Researcher: The target is the MIP18 family-like domain-containing protein from Parvarchaeum, with this sequence: MEIKVKEEDVIKGLKQCYDPEIPANIYDLGLVYKIEINGTEVNIVMTLTSPFCPVTDYLVEDIRGKVMDFSGATKVNIDITFDPPWTKDNMTDEARAELGI

The starting nanobody, numbered sequentially along its chain, is: QVQLQESGGGLVQAGGSLTLSCAVSGLTFGIHRVGWFRQAPGKEREFVAAIILAYDLPYYTDSVKGRFTISRDNAKNTVFLQMNSLKPEDTAVYYCAASVSRKSPFRHRGEGIDYWGQGTQVTVSS

Folding the sequences together gives this model.
């Protein structure tokens, strides 16, 4: 059976992952810069709210698991970058509503 | 050691406004969040609002969104809670709370809170 990974399902998985400091999901926080899909392999370029986050490995594993579960991807590669760095202006209206701002 | 001192509580009619203040003093290095919890008679203490100091980023519980605003005085260690459009259901003792944890958002009952104030009574009459 051929599995077709859809970006919308990758995004659903990303929306299940929460920032360790800010109580909003990482996709609506504006942390995800790029999603590339190659067959069943997903490549994600993203940032963190702080380069000094002590739980980066935990967050990366959570993202990998959720994206695989929701999209059917067999491999998820995550590239963390701080260029450009995140600011709170990156948040979507959905994240702002989640925070009540 | 950190001390939190609330002020600004009182009696107000429904639809009215109050501003609560929390003066934060002592060895405040490493405080990551400051916020407010409340406890109504016969109920468990619940989260109201917090500000993440590193990002100057507030967040609120659903029942107060659009009515309450948390802010801080940049020149002083004071956090404010502006409460507008008050309802009788907002009646509670309001507690200032502070945490040094970067990982843990404030929770319903205040798990992971490092410092608590003594509380200030807010009473909203109909």
């Amino acid at each position: 059976m051929e599995i077709k990974v859809k970006e919308e399902d990758v995004i659903k998985g990303l929306k299940q992952c929460y920032d360790p400091e800010i109580p909003a999901n990482i996709y609506d926080l504006g942390l995800v810069y790029k999603i590339e899909i190659n067959g069943t392999e997903v490549n994600i370029v993203m940032t963190l709210t702080s380069p000094f986050c002590p739980v980066t490995d935990y967050l990366v594993e959570d993202i990998r698991g959720k994206v695989m579960d929701f999209s059917g991807a067999t491999k998820v590669n995550i590239d963390i970058t701080f260029d450009p760095p995140w600011t709170k202006d990156n948040m979507t209206d959905e994240a702002r509503a989640e925070l009540g701002i | 050691q950190v001390q939190l001192q609330e002020s600004g509580g009182g009696l107000v009619q429904a639809g009215g406004s109050l501003t609560l203040s929390c003066a934060v003093s002592g060895l405040t290095f490493g405080i990551h969040r400051v916020g407010w919890f409340r406890q109504a008679p016969g109920k468990e203490r619940e989260f109201v609002a917090a500000i993440i100091l590193a990002y100057d980023l507030p967040y609120y519980t659903d029942s107060v969104k659009g009515r309450f605003t948390i802010s801080r005085d940049n020149a002083k260690n004071t956090v404010f809670l502006q409460m507008n459009s008050l309802k009788p259901e907002d009646t509670a003792v309001y507690y200032c709370a502070a945490s040094v944890s970067r990982k843990s958002p404030f929770r319903h009952r205040g798990e992971g809170i490092d410092y608590w104030g003594q509380g200030t009574q807010v009473t909203v009459s109909s």

Modeller: All structures and effects of sequence changes here are computed predictions, not measurements.

Researcher: How does the nanobody fare with Y55I/L57D/R102K?

Modeller: It scores far below the starting design, with no reliable pose. In CDR2, Y55 hydrogen-bonds to target E21 and T49 and rests against I22 and W86, while L57 lies on target I22 and L99. R102, in CDR3, forms a salt bridge with target E21. Losing the hydroxyl or putting a charge on a hydrophobic patch could each be costly.

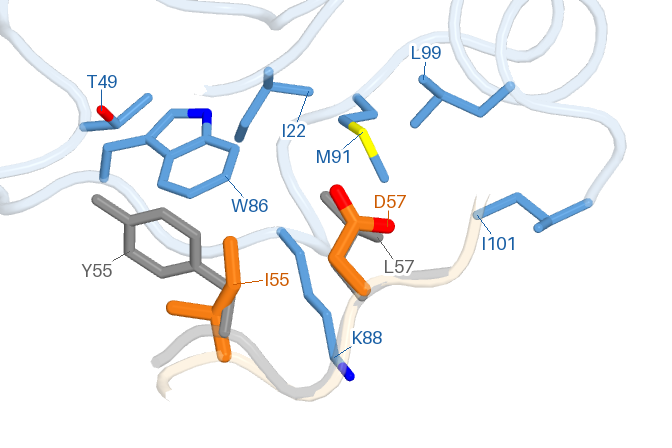
Y55I and L57D on the earlier pose near target I22, W86 and L99, with old side chains gray, new ones orange and target residues blue. These views use one predicted model apiece and draw its polar contacts as dashes; the text goes by what most predictions agree on, which may be fewer bonds.

Researcher: What about Y55V/L57F/Y59G?

Modeller: This also scores far below the start, and its placement is uncertain. Valine cannot make the side-chain hydrogen bonds of Y55, and glycine removes the CDR2 ring that covers target P23 and L99. Phenylalanine keeps position 57 hydrophobic, but its own effect is hidden.

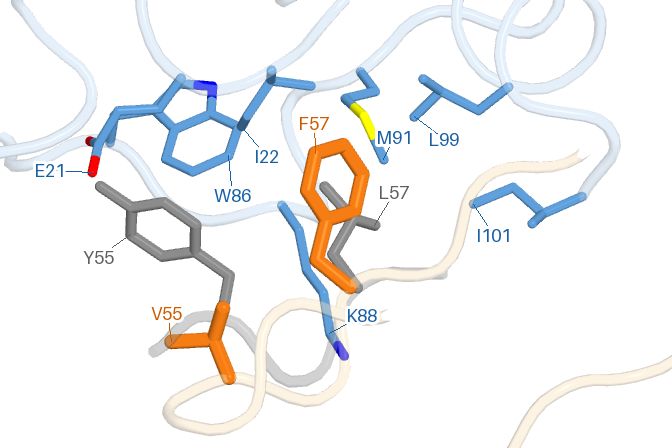
L57F and Y55V on the earlier pose, beside target I22, W86 and L99.

Researcher: And Y55D/P58N?

Modeller: The candidate lands far below the start, without a dependable pose. Aspartate would put negative charge near target E21, and asparagine replaces a CDR2 proline that sits against target I101. Both repulsion and lost hydrophobic contact are plausible causes.

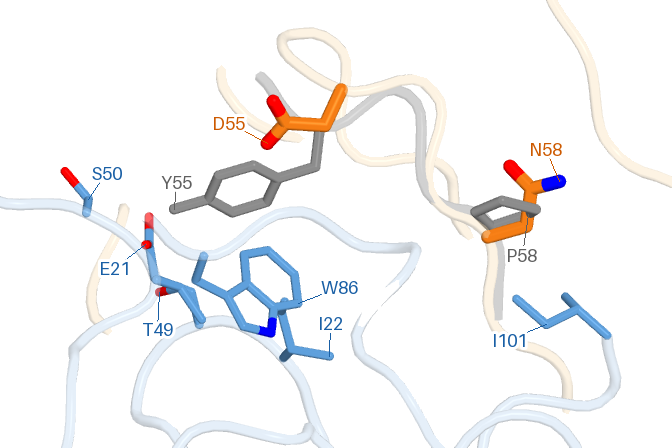
Y55D and P58N on the earlier pose, with target E21, W86 and I101.

Researcher: What happens with R33M/P58E/Y59F?

Modeller: It scores far below the start, and no clear binding mode emerges. R33, in CDR1, donates a hydrogen bond to the backbone of target E21, which methionine cannot do. Glutamate brings charge toward target I101. Y59F removes only a hydroxyl, but cannot be judged separately.

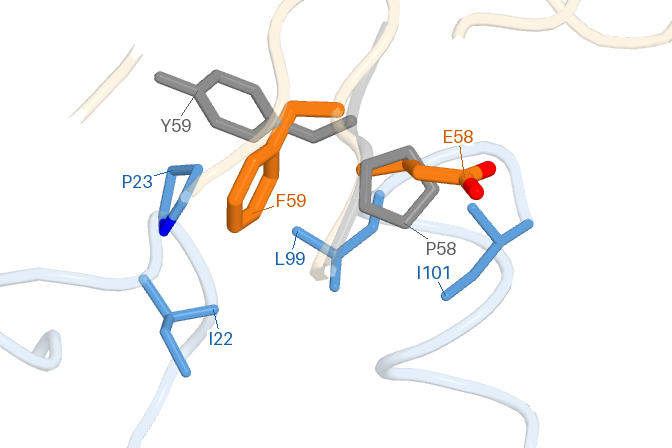
Y59F and P58E on the earlier pose, near target P23, L99 and I101.

Researcher: How does Y55H do alone?

Modeller: It scores above the start and becomes the running best. Histidine keeps the hydrogen bond to target E21, the contact with W86 and the backbone bond to K88. It rests against target T49 instead of hydrogen-bonding to it, and no longer touches I22. Binder H32 and I52 now lean on target E21, binder D56 gains a salt bridge with target K88, and R102 loses some contact with E21. The smaller ring may let its neighbours settle closer.

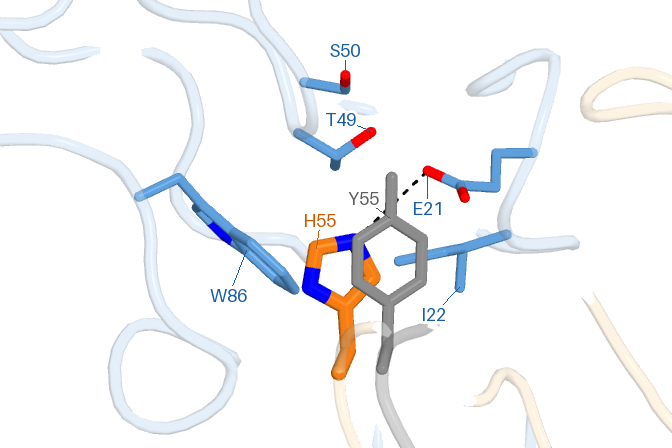
Y55H among target E21, I22, T49 and W86.

Researcher: Building on that, what about R33L/P58A?

Modeller: That scores far below the running best, with no trustworthy pose. Leucine cannot replace the arginine's hydrogen bond to target E21, and alanine offers target I101 less surface than proline while loosening the backbone. Either could be responsible.

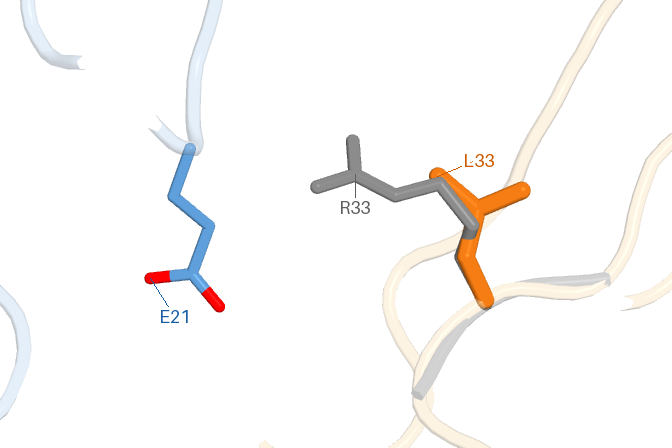
R33L on the earlier pose, next to target E21.

Researcher: And R33K?

Modeller: It scores about level with the running best, so R33 stays. Lysine only grazes target E21, and binder H55 loses its hydrogen bonds to target E21 and K88. Those particular bonds seem dispensable, and keeping a positive charge near the glutamate may be enough.

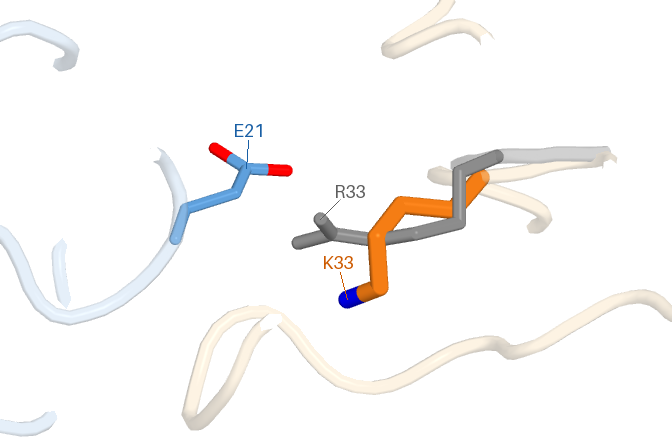
R33K beside target E21.

Researcher: What does H55Y/R109P give?

Modeller: It comes in below the running best. Tyrosine regains its hydrogen bond to target T49 and its contact with I22, and binder R33 and R102 press against target E21. However, binder H32 loses its hold on E21, as does I52. Position 109, in CDR3, makes no lasting contact with either side chain, though proline could affect the loop. The result agrees with the earlier preference for histidine.

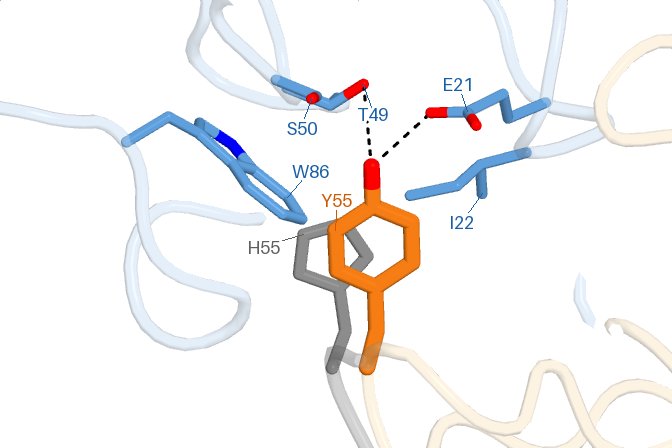
H55Y with target E21, I22, T49 and W86.

Researcher: How about H32N/H55W/Y59L?

Modeller: The candidate falls far below the running best and has no convincing pose. Asparagine may not reproduce the hydrogen bond from CDR1's H32 to target E21. Tryptophan may crowd target T49 and W86, and leucine removes the flat ring over target P23 and L99.

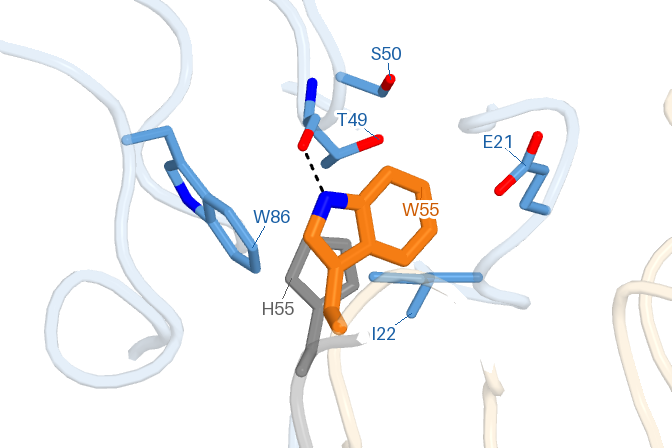
H55W near target E21, T49 and W86.

Researcher: And Y59W/R102S/K103R?

Modeller: It scores far below the running best, with the placement unresolved. R102 pairs with target E21 and hydrogen-bonds to target S50, and serine has neither its charge nor its reach. The other replacements enlarge the side chains facing target P23 and V55, with unknown separate effects.

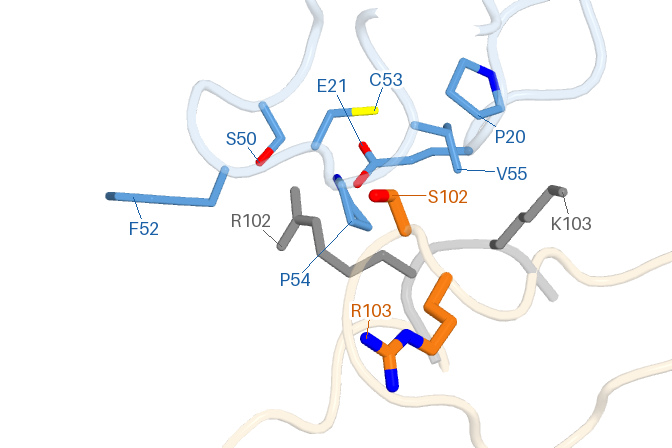
R102S and K103R near target E21, S50 and V55.

Researcher: What does H55D do by itself?

Modeller: That single replacement scores far below the running best and leaves no reliable pose. Aspartate removes the ring lying against target T49 and W86, and sets a carboxylate near target E21. I infer that the site needs ring contact, rejects negative charge, or both.

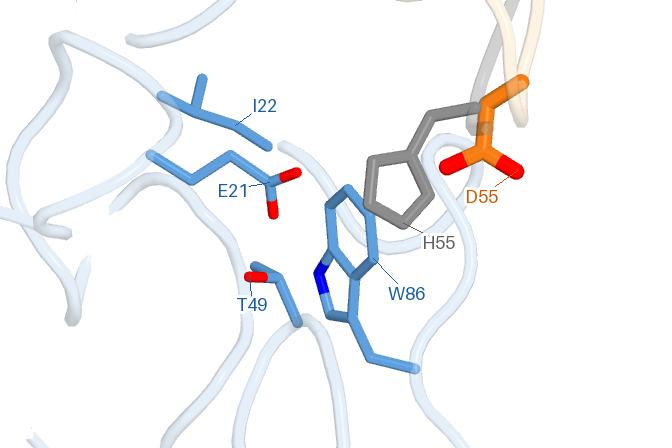
H55D on the earlier pose, near target E21, T49 and W86.

Researcher: What about D56E/P58R/R102Q?

Modeller: The result is far below the running best, and the pose is uncertain. Glutamate keeps the charge that D56 presents to target K88 but lengthens the side chain. Arginine puts bulk and charge by target I101, while glutamine cannot form the salt bridge with target E21. Any of these might contribute.

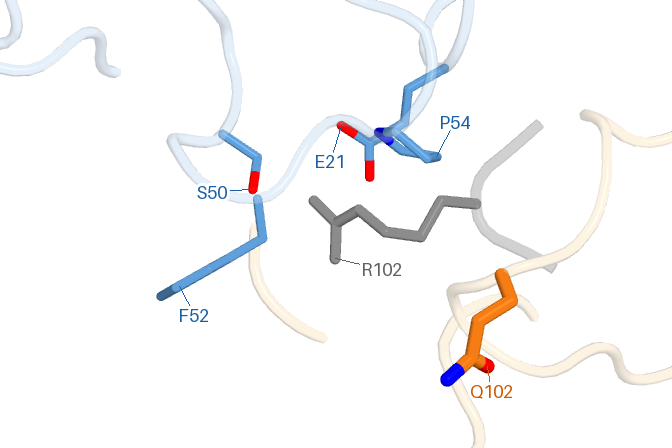
R102Q on the earlier pose, beside target E21 and S50.

Researcher: And R33D/I52T/D56F?

Modeller: This scores far below the running best, with no settled pose. R33D reverses the charge next to target E21, and D56F removes the acidic partner of target K88. Threonine shrinks the hydrophobic CDR2 side chain against target I22. Both sides of the interface probably lose charge complementarity.

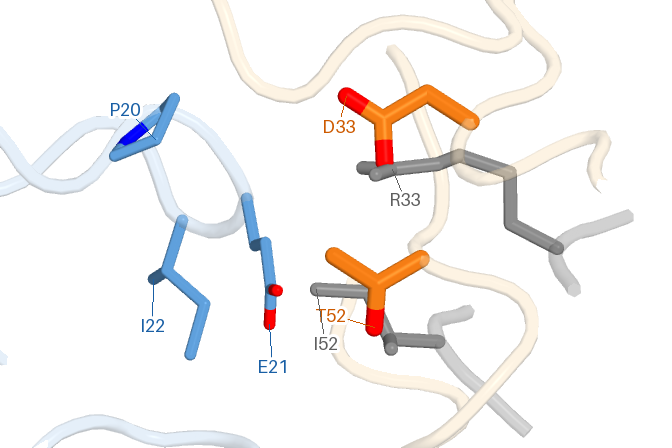
I52T and R33D near target P20, E21 and I22.

Researcher: How does I52L/P58L/R102Y fare?

Modeller: It sits far below the running best and lacks a credible pose. The leucines keep hydrophobic groups facing target I22 and I101, but change their shapes. Tyrosine removes a positive charge near target E21. Altered fit, lost charge or both could explain it.

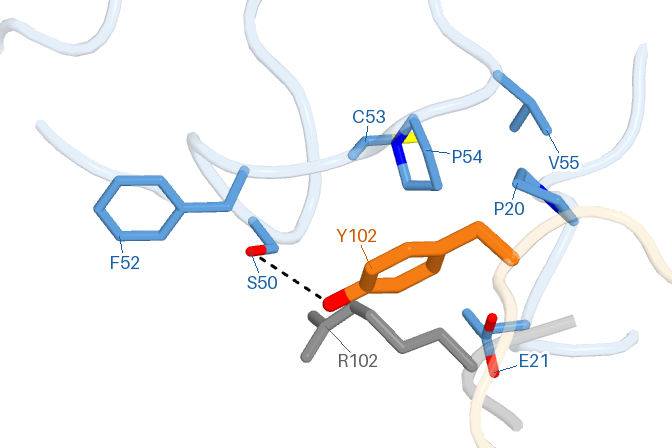
R102Y with target E21, S50, F52 and P54.

Researcher: What about K103R/S104G/I113V, all in CDR3?

Modeller: It scores above the running best and takes its place. Position 103 gives up contact with target V55 and just brushes E21. G104 lightly touches target P20 and E21, where serine made no steady contact, and position 113 still makes none. Binder H32 and I52 lose their contacts with target E21. The contacts do not explain the gain, although glycine might let the loop bend more favorably.

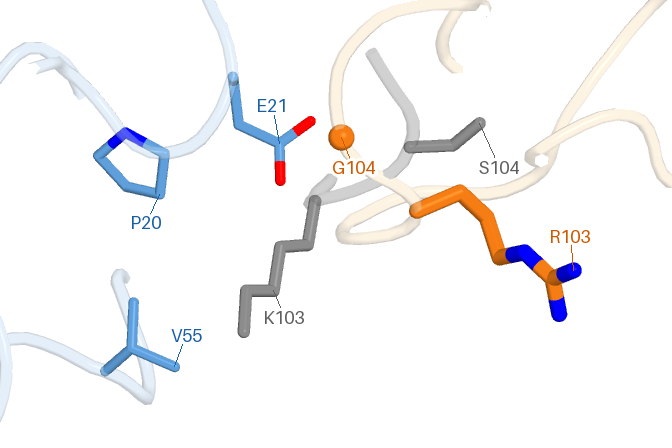
K103R and S104G near target P20, E21 and V55.

Researcher: From there, what does I52A/Y59V do?

Modeller: It drops far below the running best, with no dependable placement. Both replacements shrink side chains that cover hydrophobic target residues, I22 for binder I52, and P23 and L99 for binder Y59. That surface is probably left poorly filled.

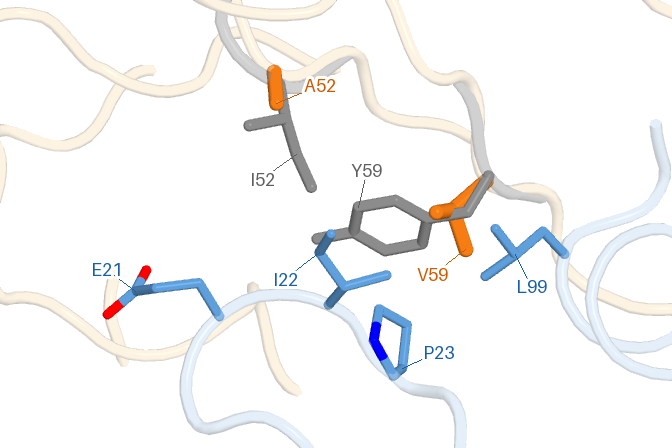
Y59V and I52A on the earlier pose, by target I22, P23 and L99.

Researcher: And L57Y/Y59F/R102T?

Modeller: This candidate scores far below the running best and yields no clear pose. L57 now nestles among target I22, K88, M91 and L99, where tyrosine may be too large. Threonine may not reach target P54 as R102 does, and the effect of Y59F is again masked.

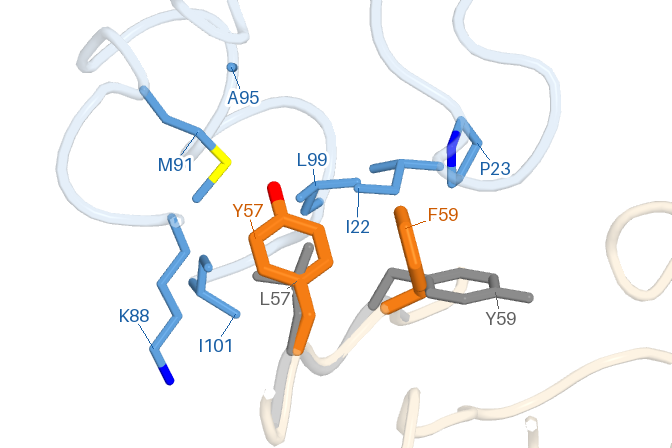
L57Y and Y59F on the earlier pose, among target I22, P23, M91 and L99.

Researcher: What happens with H55Y/G104S?

Modeller: It scores below the running best. Tyrosine adds hydrogen bonds to target E21, T49 and K88, and S104 forms a backbone bond with target P20. Yet binder L57 loses contact with target K88 and M91. The larger ring may shift CDR2, though serine could share the cost. Extra hydrogen bonds do not guarantee a better prediction.

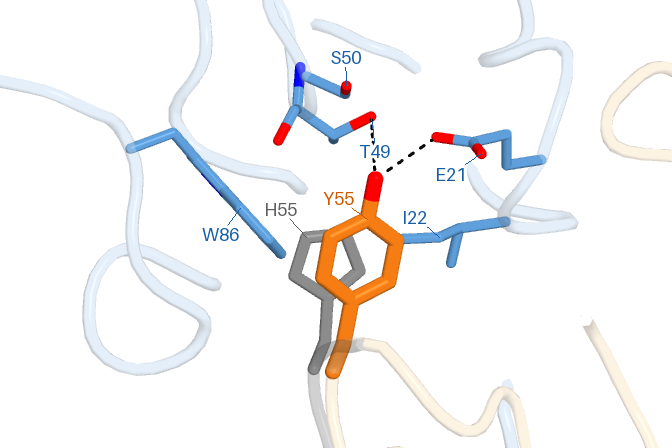
H55Y beside target E21, I22, T49 and W86.

Researcher: And A54E/R103K?

Modeller: It scores above the running best, and both replacements are kept. In CDR2, E54 reaches target S50 with a hydrogen bond, where alanine had no stable contact. Position 103 only skims target E21 with either side chain. The new bond is the likelier cause, but neither replacement is tested alone.

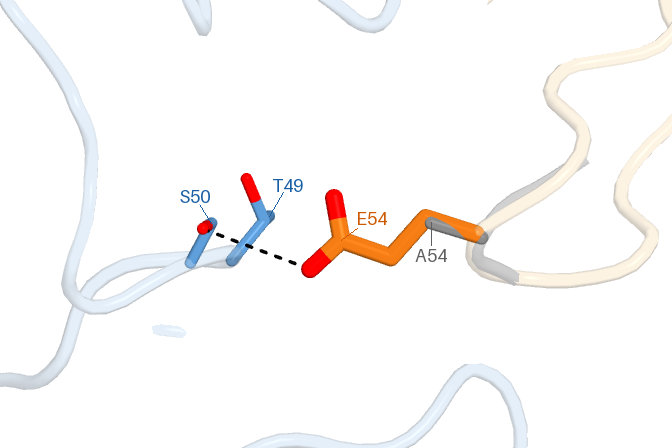
A54E next to target T49 and S50.

Researcher: Which design is best overall?

Modeller: That last one, A54E/Y55H/S104G/I113V relative to the start. It scores far above the starting design and has a confidently predicted interface. Its sequence is: QVQLQESGGGLVQAGGSLTLSCAVSGLTFGIHRVGWFRQAPGKEREFVAAIILEHDLPYYTDSVKGRFTISRDNAKNTVFLQMNSLKPEDTAVYYCAASVSRKGPFRHRGEGVDYWGQGTQVTVSS

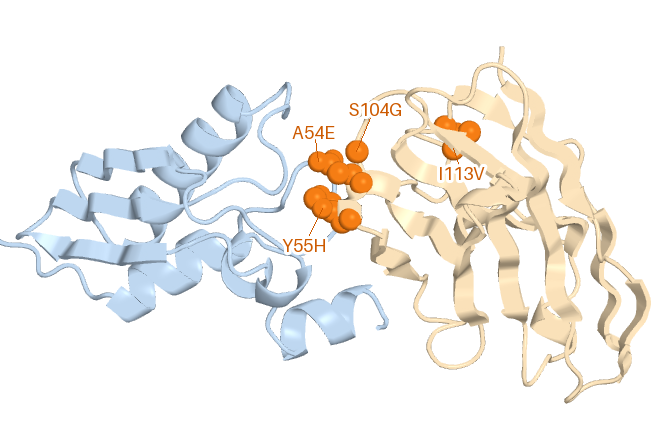
The whole final complex, with the target pale blue, the binder pale orange and the changed side chains as orange spheres.

Researcher: What does this target want from a binder?

Modeller: The predictions favor hydrogen-bond donors and positive charge around target E21, supplied by binder H32, R33 and R102, with lysine tolerated at 33. Against target T49 and W86, they favor histidine at binder position 55 over tyrosine, and strongly over aspartate. Acidic side chains appear to suit the neighbouring positions, with E54 reaching target S50 and D56 near target K88.

The hydrophobic surface of target I22, P23, M91, L99 and I101 is covered by binder I52, L57, P58 and Y59. Framework Y60 and K65 add hydrogen bonds to the target backbone at L99 and E98. In CDR3, the favored design has G104 and P105 lying against target E21.

The predictions argue against shrinking, enlarging or charging that hydrophobic group, and against removing positive charge near target E21. Those warnings come from combined replacements, so they say more about each region than about any single residue.